Interviewer: A tryptophan on a loop, just ahead of a helical proline and tyrosine, marks this site on a glutathione peroxidase from Agaricales. The target sequence is: MAVQELVNSSIDENTVTIFSKSWCPYCRAAKSLFEKEYPDVPTKIFELDEMEEGAEIQSYLAQKTGQRTVPNIFVNKQHIGGNDATQAAFRSGKLQTLIAARPANLARL

The starting minibinder, 89 residues long, is: SLRLENLSPEERELVEGFIEILERMSEQMGEGREGKVVAIFEDMDARELESMLRFYLRNPDEFRRRFKDPRDFDRLIREMRRVIERKRQ

The two are predicted to dock like this:
């Protein structure tokens, strides 16, 4: 199915994948974290409210992860969660560890 | 009032995000595009919308002043409440 393949391949191919909505302040906060702390890390962002497939993607993410809400964030293929979980993973060093696990990003940490 | 100097970096980014989104909504309301703003609220998860409403209501006079026409802020708040009520049904 095109939506499932799009989502799964994006998570596999990008160190960071963020499913977002452009009017969501929590999405802005999460995107800002990656922009400021990991500017050289490949990050794919989907603005679901600007895509025809957005609702279908959101439904698939809910099925896949148990989380319907945005932001919905993946780092090194692992589901991190929303903004609160992402900020906590940053503070604990978990984001740094996950990013360092990809060879292309090792020197950036 | 909003005091950015006492916020953690995480808190500051969130506050700035709410301000930025409010300013975008203010522009849409001033252009007569209230229907677009309502559609955005309808698309949001109910908990996300409730959180946004609570944030703006903590400092309503500060946010009202950011609208070119303060009555647009009051309409925005009213529409958020109306949409939240529908989602609870």
């Amino acid at each position: 199915m095109a939506v499932q393949e799009l989502v799964n391949s994006s998570i596999d191919e990008n160190t960071v994948t963020i499913f977002s909505k452009s009017w969501c302040p929590y999405c802005r906060a999460a995107k800002s974290l990656f922009e400021k702390e990991y500017p050289d890390v490949p990050t794919k962002i989907f603005e679901l409210d600007e895509m025809e497939e957005g609702a279908e993607i959101q439904s698939y993410l809910a099925q896949k992860t148990g989380q319907r809400t945005v932001p919905n964030i993946f780092v090194n293929k692992q589901h991190i969660g929303g903004n609160d979980a992402t900020q906590a993973a940053f503070r604990s060093g978990k984001l740094q560890t996950l990013i360092a696990a990809r060879p292309a990003n090792l020197a950036r940490l | 009032s909003l005091r950015l100097e006492n916020l953690s970096p995480e808190e500051r980014e969130l506050v700035e995000g709410f301000i930025e989104i409010l300013e975008r909504m203010s522009e849409q309301m001033g252009e007569g595009r209230e229907g677009k703003v309502v559609a955005i609220f309808e698309d949001m998860d109910a908990r996300e919308l409730e959180s946004m409403l609570r944030f703006y209501l903590r400092n309503p006079d500060e946010f009202r002043r950011r609208f070119k026409d303060p009555r647009d802020f009051d309409r925005l708040i009213r529409e958020m409440r109306r949409v939240i009520e529908r989602k609870r049904q």

What kind of evidence ranks the candidates?

Designer: Structures and outcomes alike are computed rather than measured, so every statement about binding is a prediction from a scored model of the interface. Each candidate is compared with the baseline, the best design so far.

Interviewer: In the binder's first helix, F18 rests against target P25 and Y26. What does F18R do?

Designer: It is predicted to bind worse, and the model cannot place it reliably. A charged side chain probably makes a poor partner for those two rings.

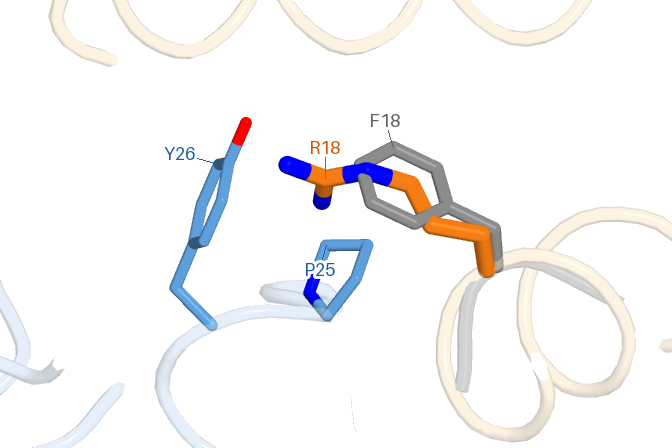
F18R is overlaid on the baseline pose, with the old side chain gray, the new one orange, and target P25 and Y26 blue. Throughout, dashed lines are the polar contacts of just the one model drawn; the discussion ignores those that don't recur across predictions.

Interviewer: What about F18H, which offers the same pair a different ring?

Designer: Predicted affinity falls sharply, with no dependable pose. Histidine is smaller and more polar than phenylalanine, so a ring alone seems insufficient.

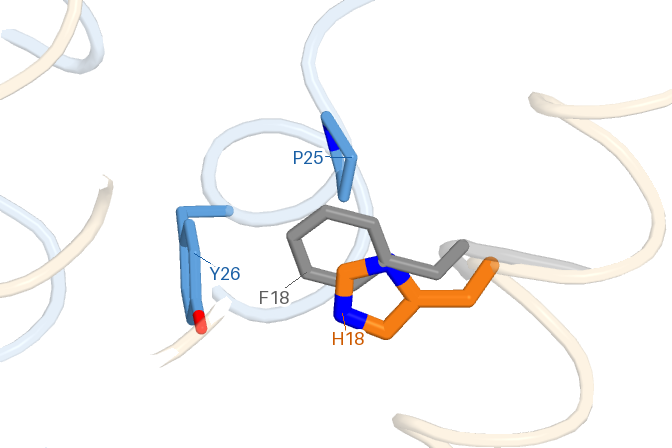
F18H is shown beside target P25 and Y26.

Interviewer: Binder M52, in the third helix, also lies against target P25. How does M52K fare?

Designer: It is far inferior by the score, and its placement is uncertain. Lysine may bring a charge where the proline favors a nonpolar neighbor.

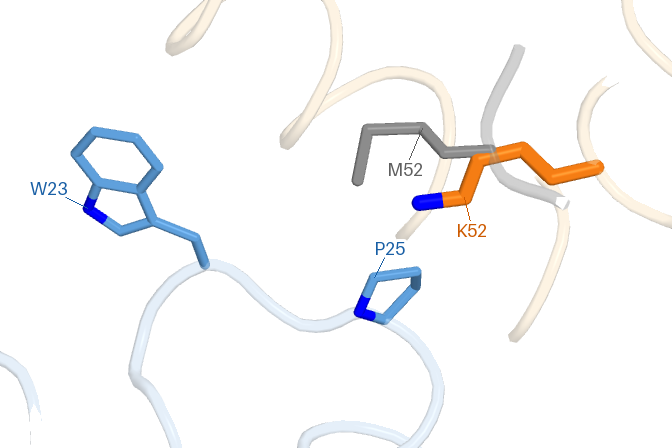
M52K appears with target W23 and P25.

Interviewer: On that helix, binder E48 hydrogen-bonds to the backbone of target V70. What happens with E48F?

Designer: This candidate is expected to be a much weaker binder. No trustworthy pose emerges, but phenylalanine cannot form that side-chain bond and may be too bulky.

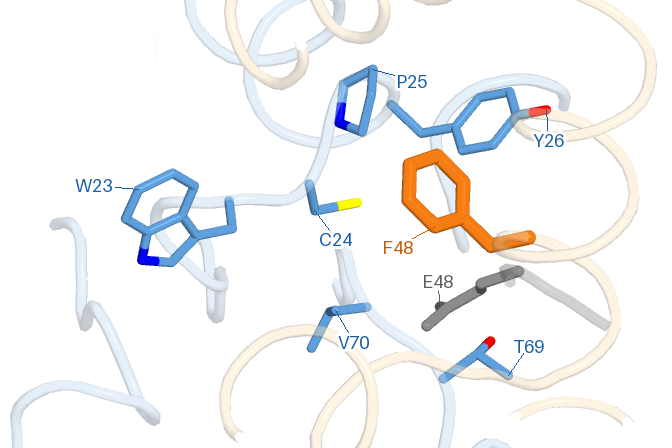
E48F is overlaid on the baseline pose among target W23, C24, P25, Y26, T69 and V70.

Interviewer: Binder D45 sits in a loop without steady target contact. And D45L?

Designer: It is predicted to bind much worse, with no settled arrangement. The contacts don't explain this, though aspartate might help shape the loop.

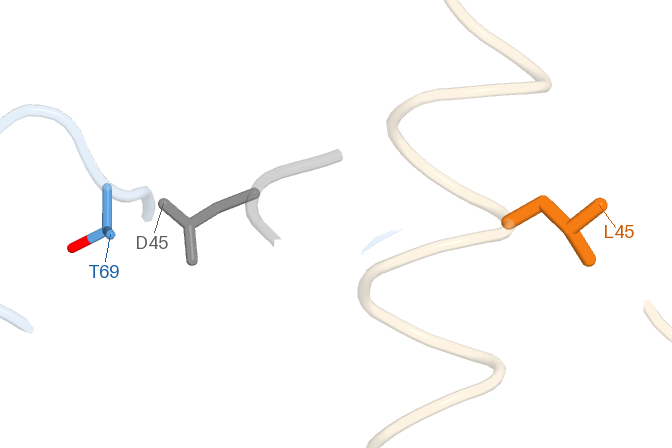
D45L is laid onto the baseline pose near target T69.

Interviewer: E27R reverses a charge in the binder's first helix, again at a position without lasting contact. What follows?

Designer: Predicted affinity is about the same. The arginine finds no steady partner either, which may be why, although binder E13 gains packing against target S32. The starting design remains the baseline.

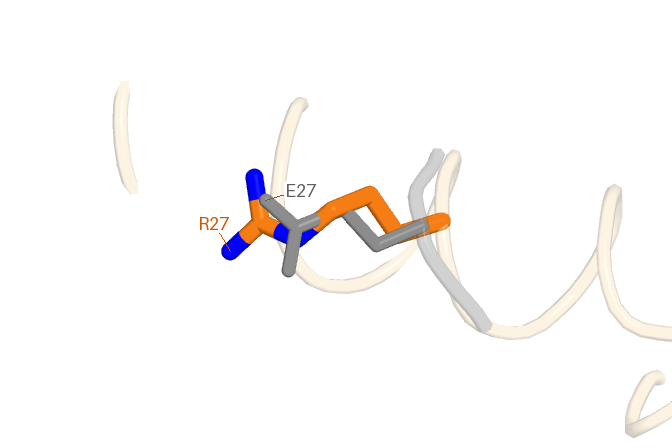
E27R is shown with no target residue close enough to draw.

Interviewer: What if F18I replaces the binder's ring against target P25 and Y26?

Designer: The candidate is far inferior by the score and cannot be positioned with confidence. Being nonpolar is apparently not enough, and phenylalanine's broad, flat face may matter.

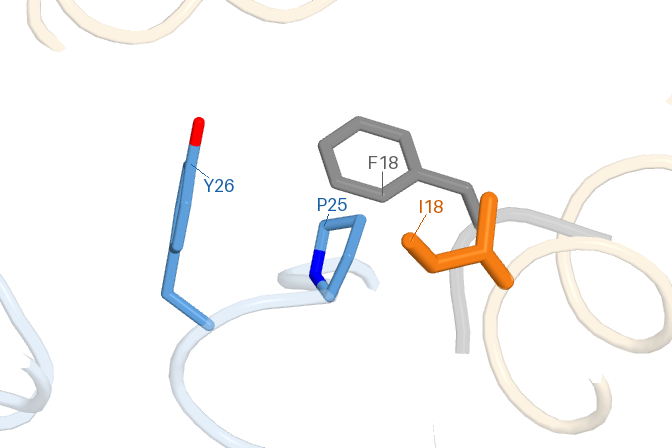
F18I is overlaid on the baseline pose beside target P25 and Y26.

Interviewer: Binder E10, in the first helix, touches target Q87 and forms a salt bridge with R91, but lies near the target's negative D84. How does E10I compare?

Designer: Predicted affinity falls. Isoleucine still touches Q87, and binder L14 gains contact with target A29. Losing the salt bridge may outweigh relief from the repulsion.

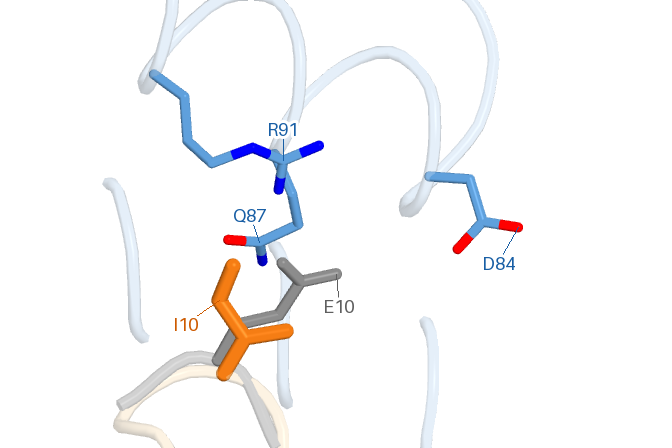
E10I appears with target D84, Q87 and R91.

Interviewer: Further along, binder E20 lies against target R28 and forms a salt bridge with it. How does E20L compare?

Designer: It is predicted to bind much better and becomes the baseline. Leucine only grazes R28, and the pose shifts. Binder E16 now pairs with target R28, binder L14 reaches target A29, and binder D43 hydrogen-bonds to target Q58. The hydrogen bonds from binder E13 to target S32 and binder E48 to target V70 disappear. The benefit plausibly comes from this resettling more than from leucine's own contact.

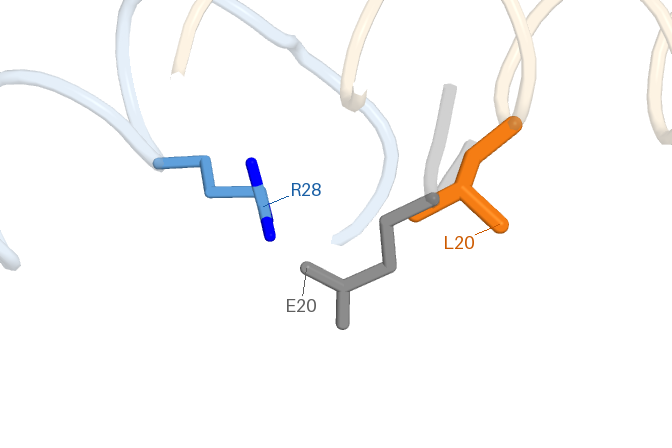
E20L is shown beside target R28.

Interviewer: With L20 in place, what does F18Q do to the binder's contact with target P25 and Y26?

Designer: Predicted affinity drops steeply, leaving no reliable pose to inspect. Like the other replacements here, glutamine probably cannot stand in for a large nonpolar ring.

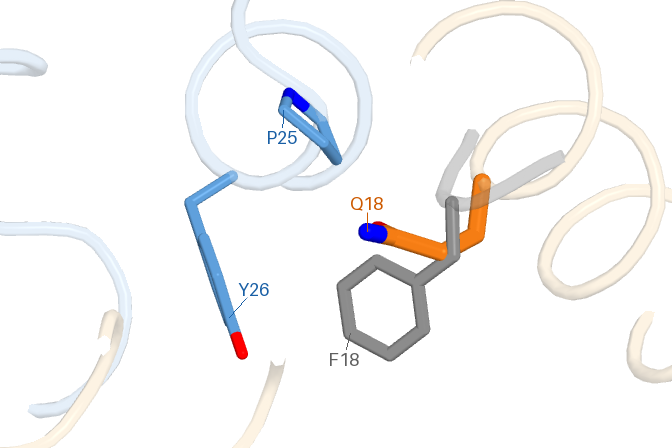
F18Q is laid onto the baseline pose with target P25 and Y26.

Interviewer: Binder S51, in the third helix, now just brushes target Y26. What about S51I?

Designer: It is roughly level by the score, so serine stays. Isoleucine makes equally marginal contact, suggesting that its extra bulk goes unused.

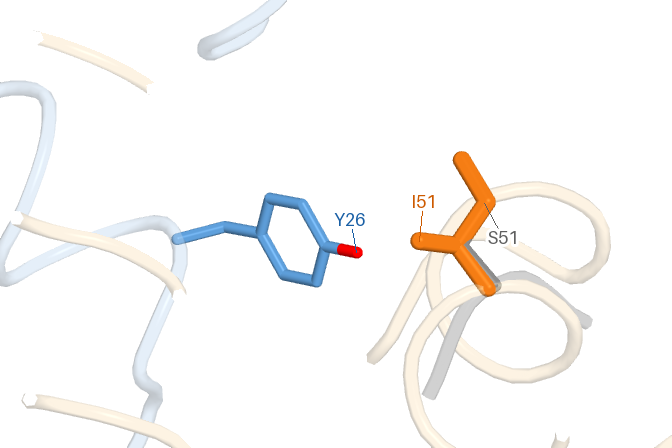
S51I appears next to target Y26.

Interviewer: In the binder's second helix, I40 leans on the target's tryptophan, W23. What comes of I40F?

Designer: It is predicted to bind about as well and is not kept. Phenylalanine touches target W23 and C24. Binder E10 gains a hydrogen bond to target N83 and binder L14 meets target P25, while binder E13 loses its backbone hydrogen bond to target R28. These changes may offset one another.

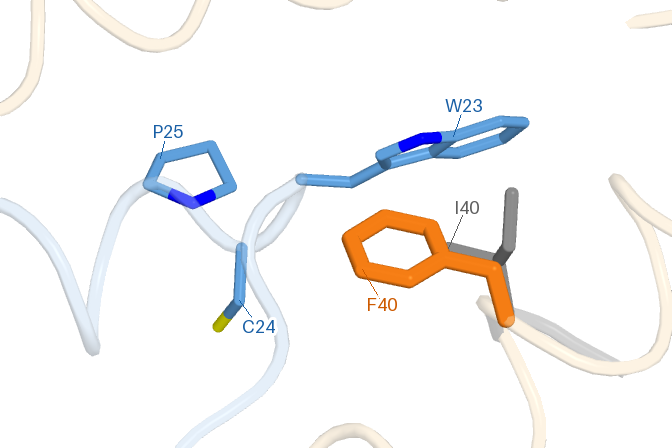
I40F is shown with target W23, C24 and P25.

Interviewer: Binder L14, in the first helix, sits against target Y26 and A29. And L14I?

Designer: Predicted affinity holds steady, and leucine stays. Isoleucine keeps both contacts, and binder E10 gains a hydrogen bond to target N83. Either isomer seems to fit.

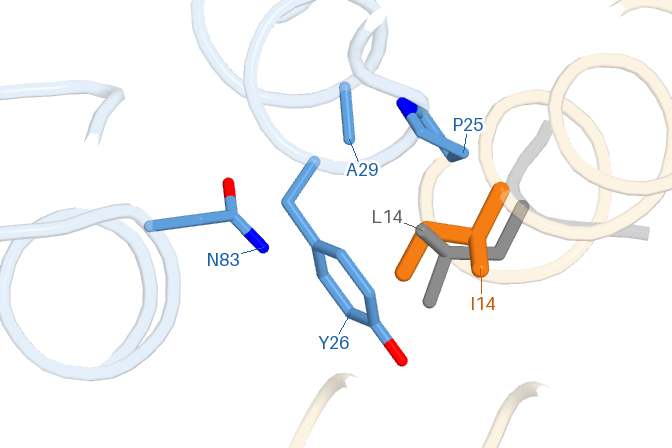
L14I appears among target P25, Y26, A29 and N83.

Interviewer: In this baseline, binder E48 rests on target Y26 and makes a backbone hydrogen bond to it. How does E48F do in this setting?

Designer: It is again expected to be a much weaker binder, with no clear placement. A rigid aromatic side chain appears to suit neither arrangement.

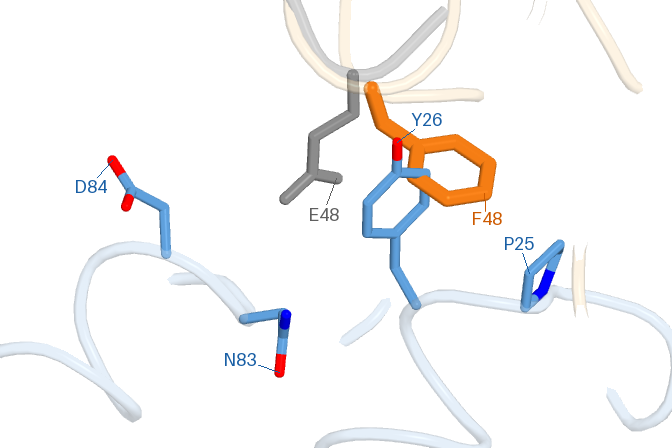
E48F is overlaid on the baseline pose near target P25, Y26, N83 and D84.

Interviewer: Binder I21, in the first helix, contacts target W23 and P25. What does I21L do?

Designer: It is superior by the score and joins E20L in the baseline. Leucine keeps both partners. Binder E10 and E13 gain hydrogen bonds to target N83 and S32 respectively, and binder L14 reaches target P25. Moving the side chain's branch outward may let the helix seat more closely.

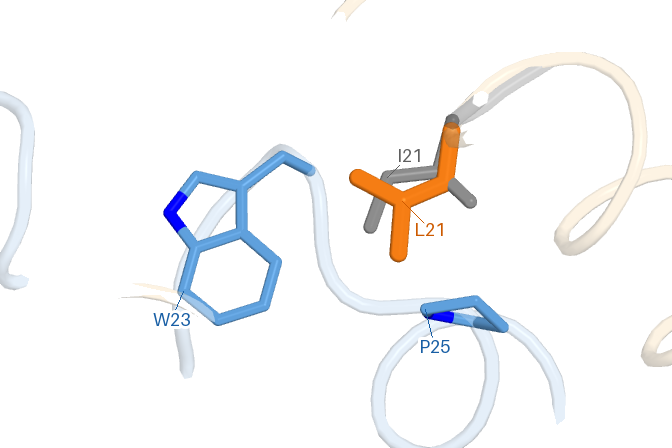
I21L is shown against target W23 and P25.

Interviewer: Binder Q28, on the same helix, has no regular target partner. What about Q28A?

Designer: Predicted binding is essentially unchanged, and the substitution is not retained. Alanine also lacks steady contact, which probably explains the tolerance. Elsewhere, binder E10 gains a salt bridge with target R91, while binder D43 and M44 lose their packing against target W23.

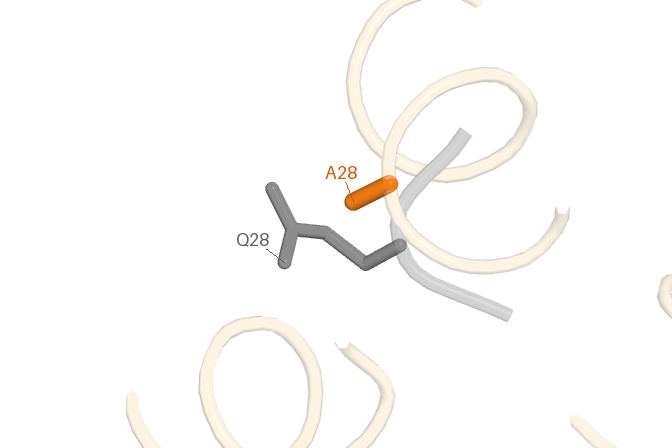
Q28A is shown with no target residue near enough to include.

Interviewer: Binder M52 now only skims target P25 and Y26. How does M52Q fare?

Designer: It is predicted to bind worse. Glutamine skims the same residues, so the contacts offer no explanation. Together with M52K, it suggests a preference for a nonpolar side chain.

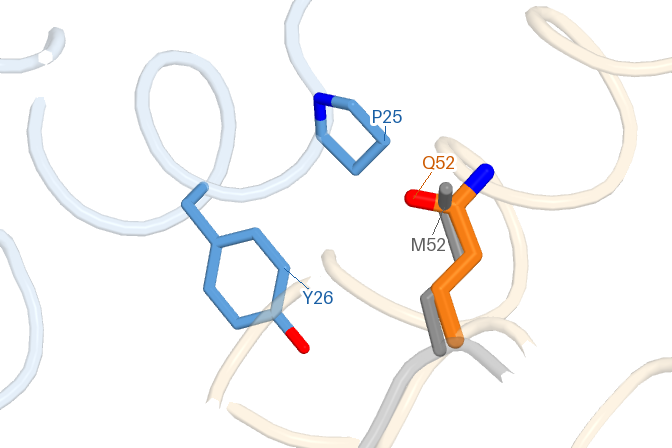
M52Q appears beside target P25 and Y26.

Interviewer: And E48L, at the binder glutamate that lies against target Y26?

Designer: That candidate is far inferior by the score, and its pose is unresolved. Both nonpolar replacements fare badly, so glutamate's polarity or flexibility may matter more than size alone.

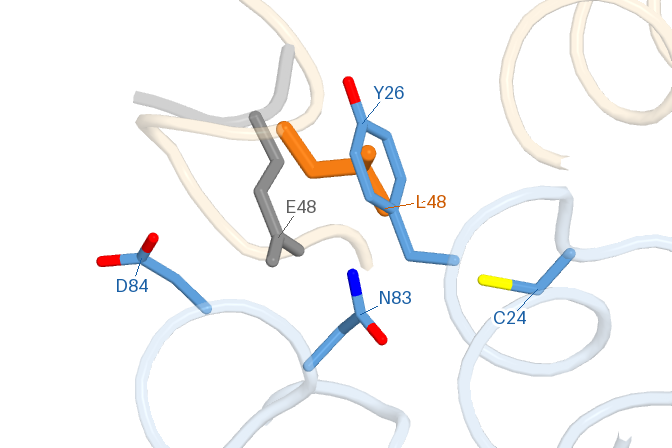
E48L is laid onto the baseline pose with target C24, Y26, N83 and D84.

Interviewer: Which candidate ranks highest overall?

Designer: The one carrying E20L and I21L, which has a confidently modeled interface and is predicted to bind much better than the start. Its sequence is: SLRLENLSPEERELVEGFILLLERMSEQMGEGREGKVVAIFEDMDARELESMLRFYLRNPDEFRRRFKDPRDFDRLIREMRRVIERKRQ

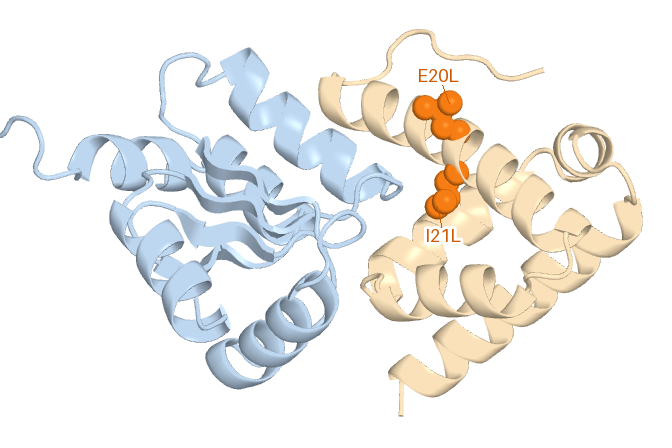
The final complex shows the target in pale blue and the binder in pale orange, with the E20L and I21L side chains as orange spheres.

Interviewer: What does this target want from a binder?

Designer: The predictions favor nonpolar cover over target W23, P25 and Y26. On the binder, that means phenylalanine at 18, leucine over isoleucine at 21, and methionine at 52 at the edge. Position 14 accepts leucine or isoleucine, and 40 accepts isoleucine or phenylalanine.

Polar contacts surround that patch. Binder E13 and E16 pair with target R28, while leucine is favored over another glutamate at binder position 20. Binder E10 hydrogen-bonds to target N83, and binder D43 engages target K21, Q58 and V70, although no substitution tests E13, E16 or D43.

The predictions argue against replacing binder F18, putting lysine or glutamine at 52, or trading the binder's acidic E10, D45 or E48 for nonpolar side chains.